Client: The target is an SRPBCC domain-containing protein from Chloroflexota. How can a minibinder cover a site that mixes greasy side chains with charges and glycine-rich loops?

The target sequence: MTANPETVVIKSILVHRELATAFRLWTEHIRSWWPAGHSLSGDPKTQVFLEGWVGGRFFERTSNGDELVWGHVTRWEPPYRLGHTWFLGSGQNLPSEVEVTFTPAGEGITRVEVSHRGPEHIGEVWWTIKARFHAGWEKVLGEFQHFN

The starting binder: GRRPPADDYRDMQRAAQLIAEILAKIPDPEERAAARRGMAALAENPGISNEEIVELHEAFLRVVERR

This is the structural model for those sequences.
């Protein structure tokens, strides 16, 4: 139960939902719960979209119709796991990798875990910004938990 | 009421660029490690916004550039 590895941001919560329901709520209903203002644009009316296939986009559509891509889906394995790249915070030239996993944690309870890993060559910059990713995922997971 | 949210991710990306630039201008490994620790401590402080971090790193870059 140590805070290793230092190269990965890992956050998890428990939700009172069955496995398949938790996955669907995370993915198909993402724009219903994603934290307001937690976006590249900062537009409080921005809409969030997550396309459910490998190669799909994770993106926002702002109130004026601009689409800003946050990453691309790299893994889509309902109801257990999705993966995507992440441009936010490090920039498009230094995409990081996110995996969200859903595992049973008791009757009617699912563990939702976000694992966020910087690119191997981001190096010194990752160490100086990873605390902001911790805070960001704490906010995201907290909103999902309250949604449920 | 509330102020609109800051553009956290744009400021975060700007801060990351500044961090990389600052570290590239500090050739001494021990001094660079100390700078890295200081900048990481700002990110660990939940009371400091990304906008404030950008401002502090812009000032730090100016100090490093004058050397």

Consultant: It must bury nonpolar surface while giving polar groups partners. Every structure and binding effect here is computed, not measured.

Client: Take each mutation as the binder's, and its contacts as the target's unless stated otherwise. What about phenylalanine in place of Asp7, a loop residue that grazes Ser39?

Consultant: That is a better predicted binder and becomes the running best. The ring lies against His38, Arg132, Ala135 and Gly136, probably covering surface that aspartate left open.

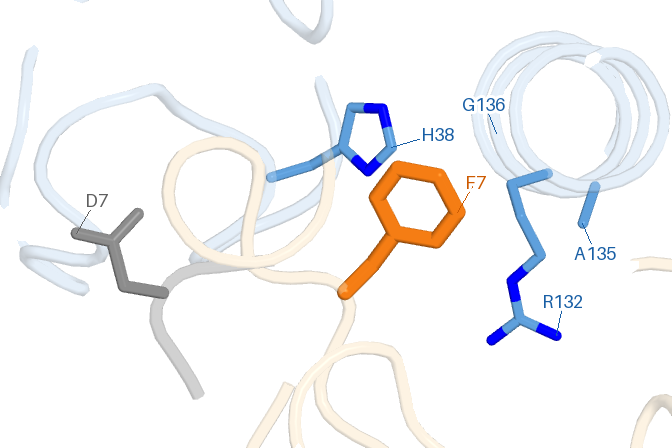
Phenylalanine (orange) in place of Asp7 (gray), with the target's His38, Arg132, Ala135 and Gly136 in blue. Dashes in these pictures mark polar contacts in a single prediction; the text follows the consensus of the predictions, so the two can differ.

Client: Next, alanine in place of Gly1, which has no lasting contact, and glutamine in place of Met12, which touches Gly89, Arg132 and Phe133 from the binder's first helix?

Consultant: It underperforms in silico. Ala1 stays free, Gln12 loses Phe133, and the binder's Phe7 sheds several contacts. An amide may suit this greasy spot poorly, though neither mutation is isolated.

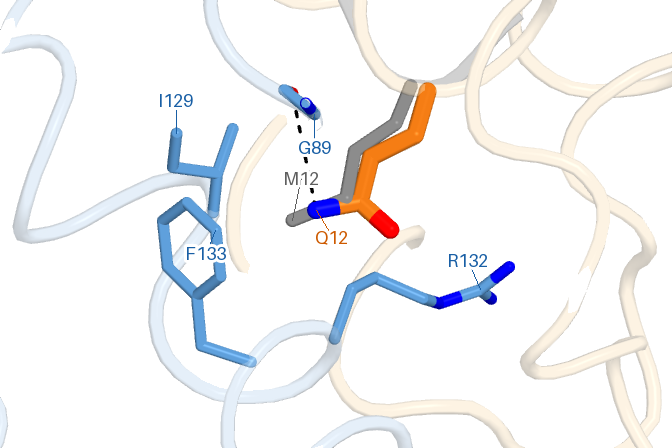
Glutamine in place of Met12, near target Gly89, Ile129, Arg132 and Phe133.

Client: And methionine in place of the unengaged Arg3, with alanine in place of Ile19, which meets Val125, Thr128 and Ile129?

Consultant: The predicted effect is positive, so both carry forward. Met3 makes no steady contact and Ala19 keeps only Thr128, while the binder's Ala16 gains Ile129. A smaller side chain may let the helix settle differently, but the credit cannot be divided.

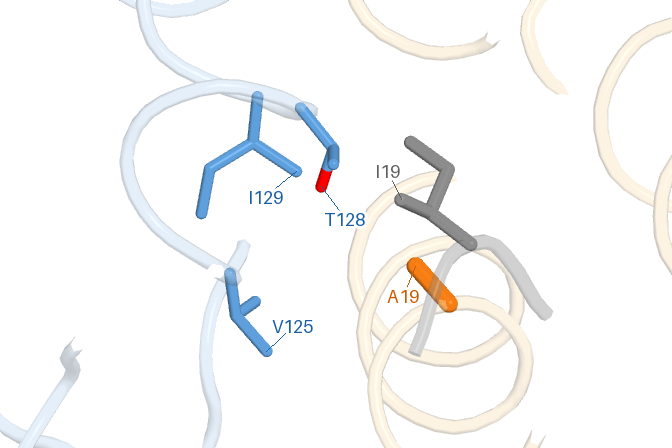
Alanine in place of Ile19, beside target Val125, Thr128 and Ile129.

Client: Histidine in place of Met12, now nestled against Gly89, Ile129, Arg132 and Phe133?

Consultant: It is predicted to bind far worse, with no reliable placement on the target. A rigid, polar ring probably cannot fit where flexible, nonpolar methionine does.

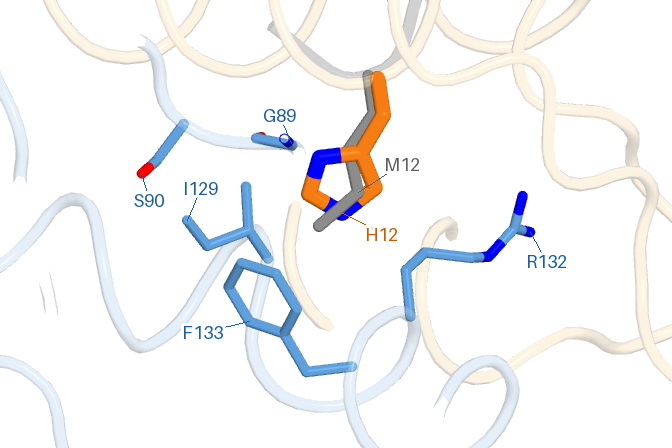
Histidine in place of Met12, with target Gly89, Ile129, Arg132 and Phe133.

Client: Tyr9 hydrogen-bonds to His38 and touches Leu88, while Asn50 hydrogen-bonds to Arg132. What of asparagine in place of Tyr9 and aspartate in place of Asn50?

Consultant: The design scores far below the running best, and its pose is uncertain. Asparagine likely lacks tyrosine's reach and surface, but either mutation could be responsible.

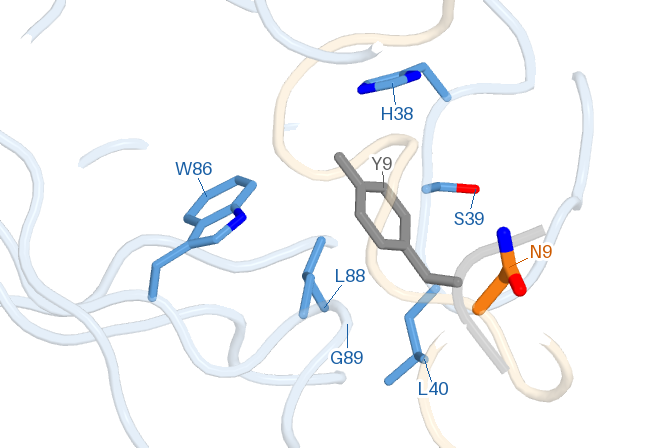
Asparagine in place of Tyr9, overlaid on the earlier pose near target His38 and Leu88.

Client: Serine in place of Pro5, whose backbone bonds to Lys139, and glycine in place of Phe7, which rests on His38, Arg132 and Gly136?

Consultant: This is a far poorer predicted binder. Ser5 disengages, and Gly7 only brushes Ser39 and Gly42. Besides losing contacts, the loop may become too flexible.

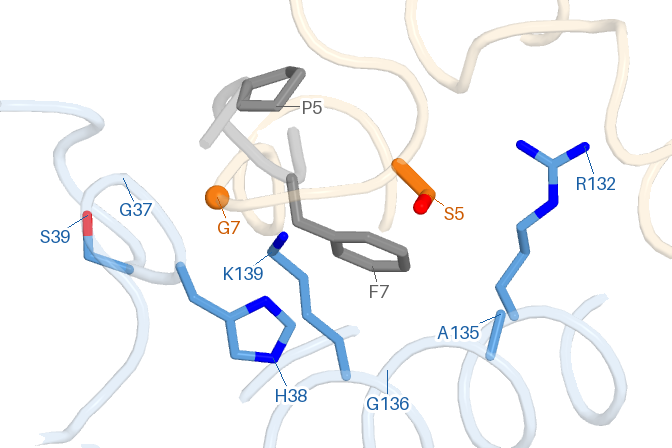
Glycine in place of Phe7 and serine in place of Pro5, near target His38, Arg132, Gly136 and Lys139.

Client: Serine in place of Ala6, which skims Gly37, plus phenylalanine in place of Ala43, whose backbone bonds to Arg132 from the binder's second helix?

Consultant: The pair is predicted to bind worse. Ser6 grazes Arg132, while Phe43 keeps the bond and adds packing on Thr128, Ile129 and Arg132. The binder's Ala19 loses Thr128, so the ring may be crowding the interface.

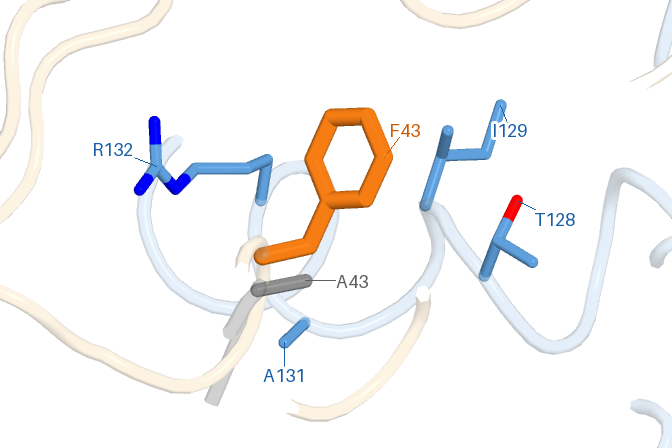
Phenylalanine in place of Ala43, beside target Thr128, Ile129 and Arg132.

Client: Leucine in place of Ile26, which has no steady partner, and isoleucine in place of Arg36, which touches Trp127 and forms a salt bridge with Glu124?

Consultant: That outperforms in silico and is the new running best. Leu26 remains free, while Ile36 packs on Glu124 and Trp127 without the bridge. Nonpolar contact may be worth more here than an exposed charge pair, although the mutations came together.

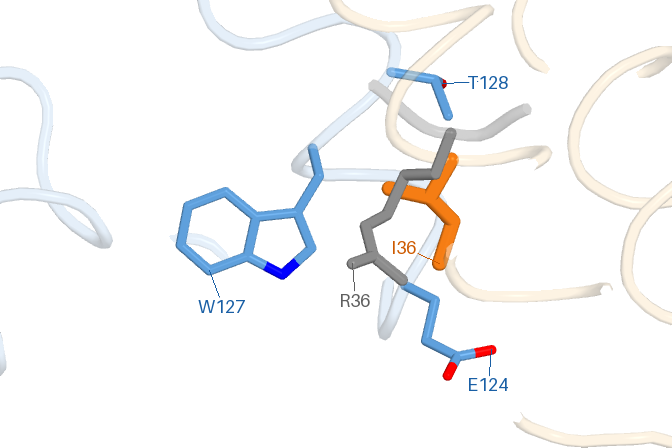
Isoleucine in place of Arg36, by target Glu124, Trp127 and Thr128.

Client: Glutamate in place of Pro5, currently unengaged, and leucine in place of Ile48, another backbone partner of Arg132?

Consultant: The predicted effect is neutral, so neither is kept. Glu5 just brushes Gly37 and Lys139. Leu48 retains the bond, plausibly because it involves only the backbone.

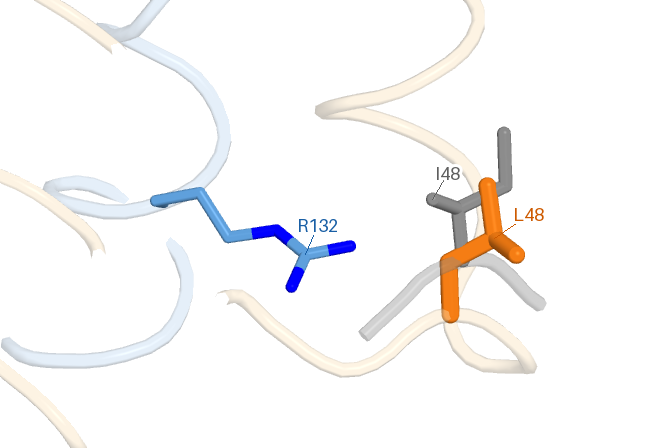
Leucine in place of Ile48, near target Arg132.

Client: Alanine in place of Phe7, now on Ala135 and Gly136, with phenylalanine in place of Glu44, which touches Ala131?

Consultant: It underperforms badly in silico. Ala7 loses its hold, Phe44 still reaches only Ala131, and the binder's Ile36 leaves Trp127. The lost packing may matter, but so may either side chain's effect on the binder itself.

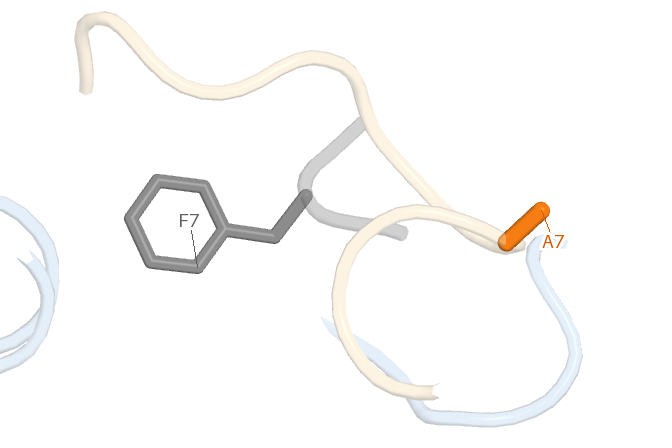
Alanine in place of Phe7, with no target residue close enough to draw.

Client: Suppose we revert two positions: aspartate in place of Phe7, leaving Ala135 and Gly136, and isoleucine in place of the contact-free Leu26?

Consultant: It scores about level with the running best, which stays. Neither new residue holds a contact. The ring therefore seems dispensable in this background, and its absence alone cannot explain the glycine and alanine designs.

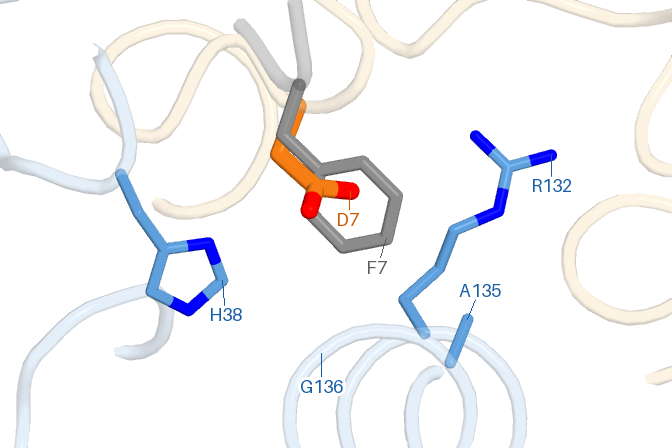
Aspartate in place of Phe7, with target His38, Arg132, Ala135 and Gly136.

Client: Glutamate in place of Leu23, which leans on Glu124 and Val125?

Consultant: The predicted effect is negative. Glu23 hardly reaches either, and the salt bridge from the binder's Arg32 to Glu124 disappears. Like charges probably repel where leucine offered nonpolar cover.

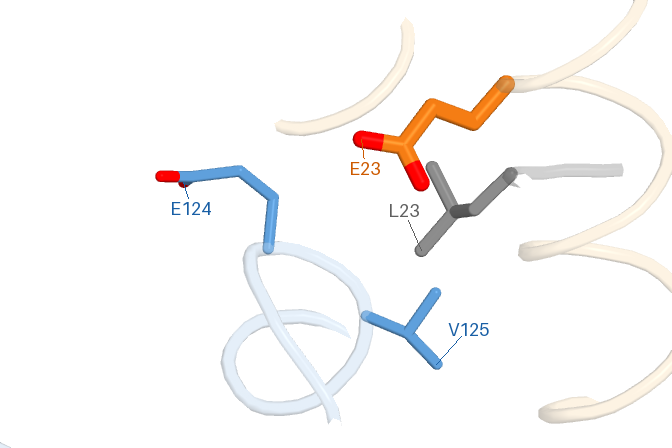
Glutamate in place of Leu23, facing target Glu124 and Val125.

Client: Aspartate in place of Gln13, which touches Gly91 and shares a backbone hydrogen bond with Gly89?

Consultant: It is predicted to bind about equally well and is not kept. Asp13 hydrogen-bonds to the backbone of Gly89, Ser90 and Gly91. Those bonds may merely repay the cost of stripping water from its charge.

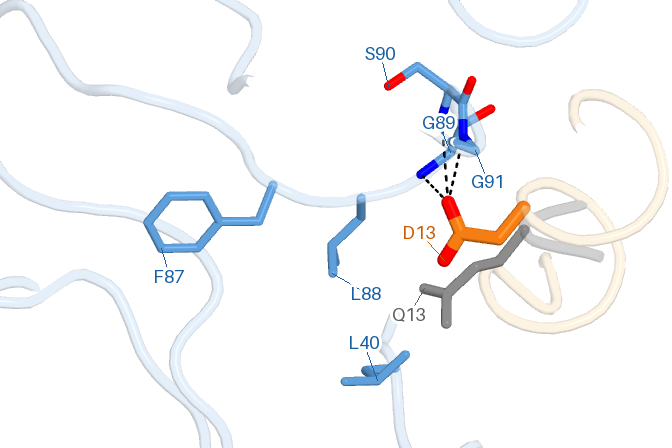
Aspartate in place of Gln13, beside target Gly89, Ser90 and Gly91.

Client: Proline in place of Ala16, which sits against Ser90 and Ile129?

Consultant: That makes a much poorer predicted binder. Pro16 keeps only Ile129. Lacking a backbone amide hydrogen, proline probably distorts the binder's first helix.

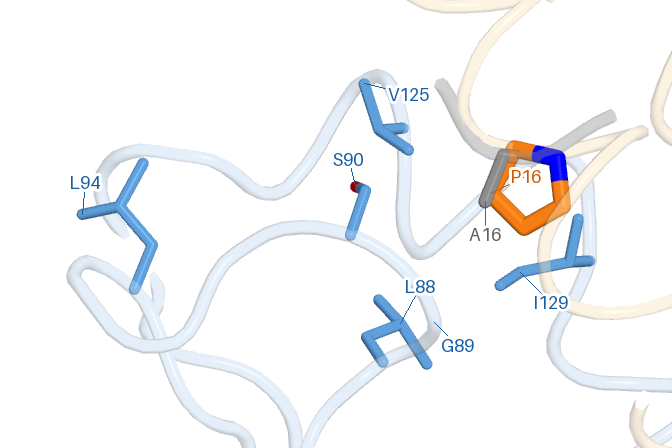
Proline in place of Ala16, near target Ser90 and Ile129.

Client: Glutamine in place of the free Pro5, and asparagine in place of Met12, with its Gly89, Arg132 and Phe133 contacts?

Consultant: This scores far below the running best. Gln5 grazes Arg132 and Lys139, and Asn12 retains just Gly89. The result fits a need for nonpolar reach at position 12, though Gln5 may contribute.

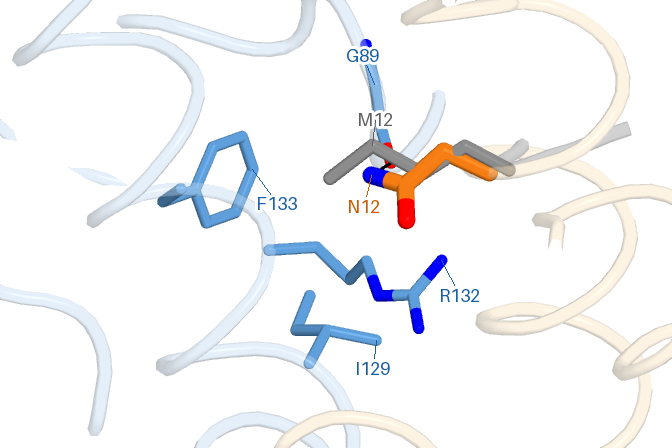
Asparagine in place of Met12, with target Gly89, Arg132 and Phe133.

Client: Phenylalanine in place of Ile36, on Glu124 and Trp127, and asparagine in place of Met39, on Thr128?

Consultant: The predicted effect is strongly negative, and no dependable pose emerges. Extra bulk or lost nonpolar packing could each unsettle the binder's second helix.

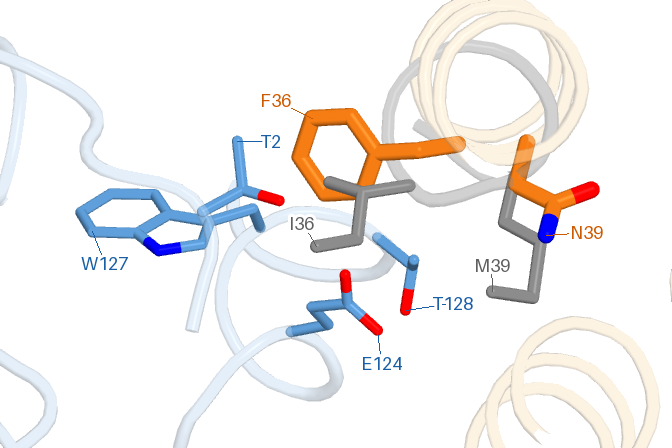
Phenylalanine in place of Ile36 and asparagine in place of Met39, near target Glu124, Trp127 and Thr128.

Client: Arginine in place of Met39, that Thr128 contact, and lysine in place of Ala43, the backbone partner of Arg132?

Consultant: It is predicted to bind far worse. Arg39 still touches Thr128. Lys43 keeps its bond, adds one to Thr128's backbone and packs on Thr128, Ile129 and Arg132, but the binder's Leu42 loses its bond to Arg132. Long, positive side chains may crowd and repel that arginine.

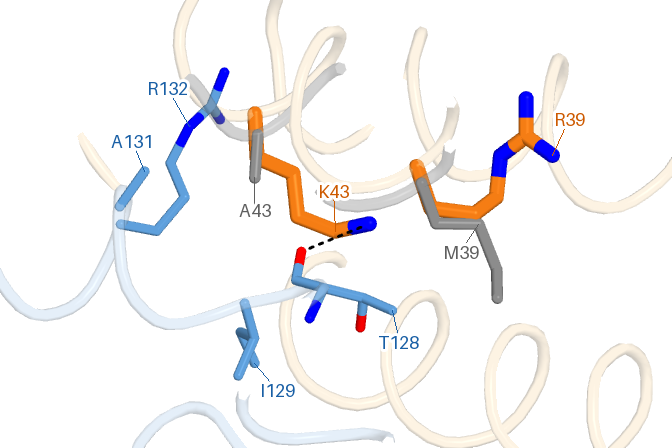
Arginine in place of Met39 and lysine in place of Ala43, beside target Thr128, Ile129 and Arg132.

Client: Which design comes out on top?

Consultant: The one carrying Met3, Phe7, Ala19, Leu26 and Ile36. It is a far better predicted binder than the start, with a confidently modelled interface.

Its sequence: GRMPPAFDYRDMQRAAQLAAEILAKLPDPEERAAAIRGMAALAENPGISNEEIVELHEAFLRVVERR

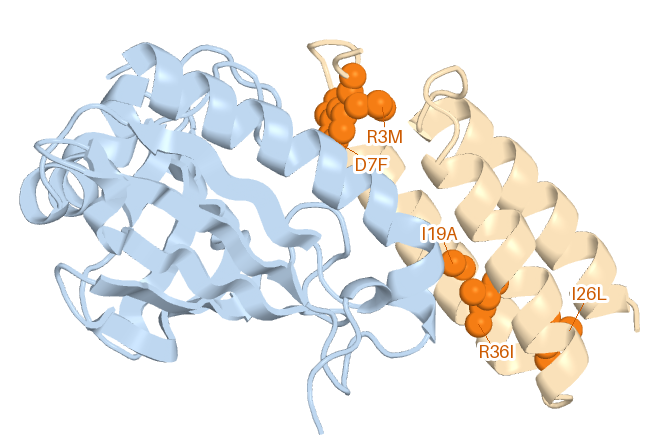
The final complex, with the target pale blue, the binder pale orange and the changed side chains as orange spheres.

Client: So what does this target want?

Consultant: The predictions favor a nonpolar strip on the binder: flexible Met12 against the target's Phe133, Leu23 against Val125, Ile36 against Trp127 and Met39 against Thr128, with small alanines at 16, 19 and 43. Phenylalanine at 7 helps early but later appears optional.

They also favor keeping the polar anchors. The target's Arg132 bonds to the backbone of binder residues 42, 43, 45 and 48, and to the binder's Asn50. The binder's Tyr9 pairs with His38, and its Arg32 with Glu124, while position 13 accepts glutamine or aspartate.

Avoid polar residues at 12, an acid at 23 and proline at 16. Bulk at 43 and polar or charged residues at 39 look unfavorable too, though that evidence comes only from paired mutations.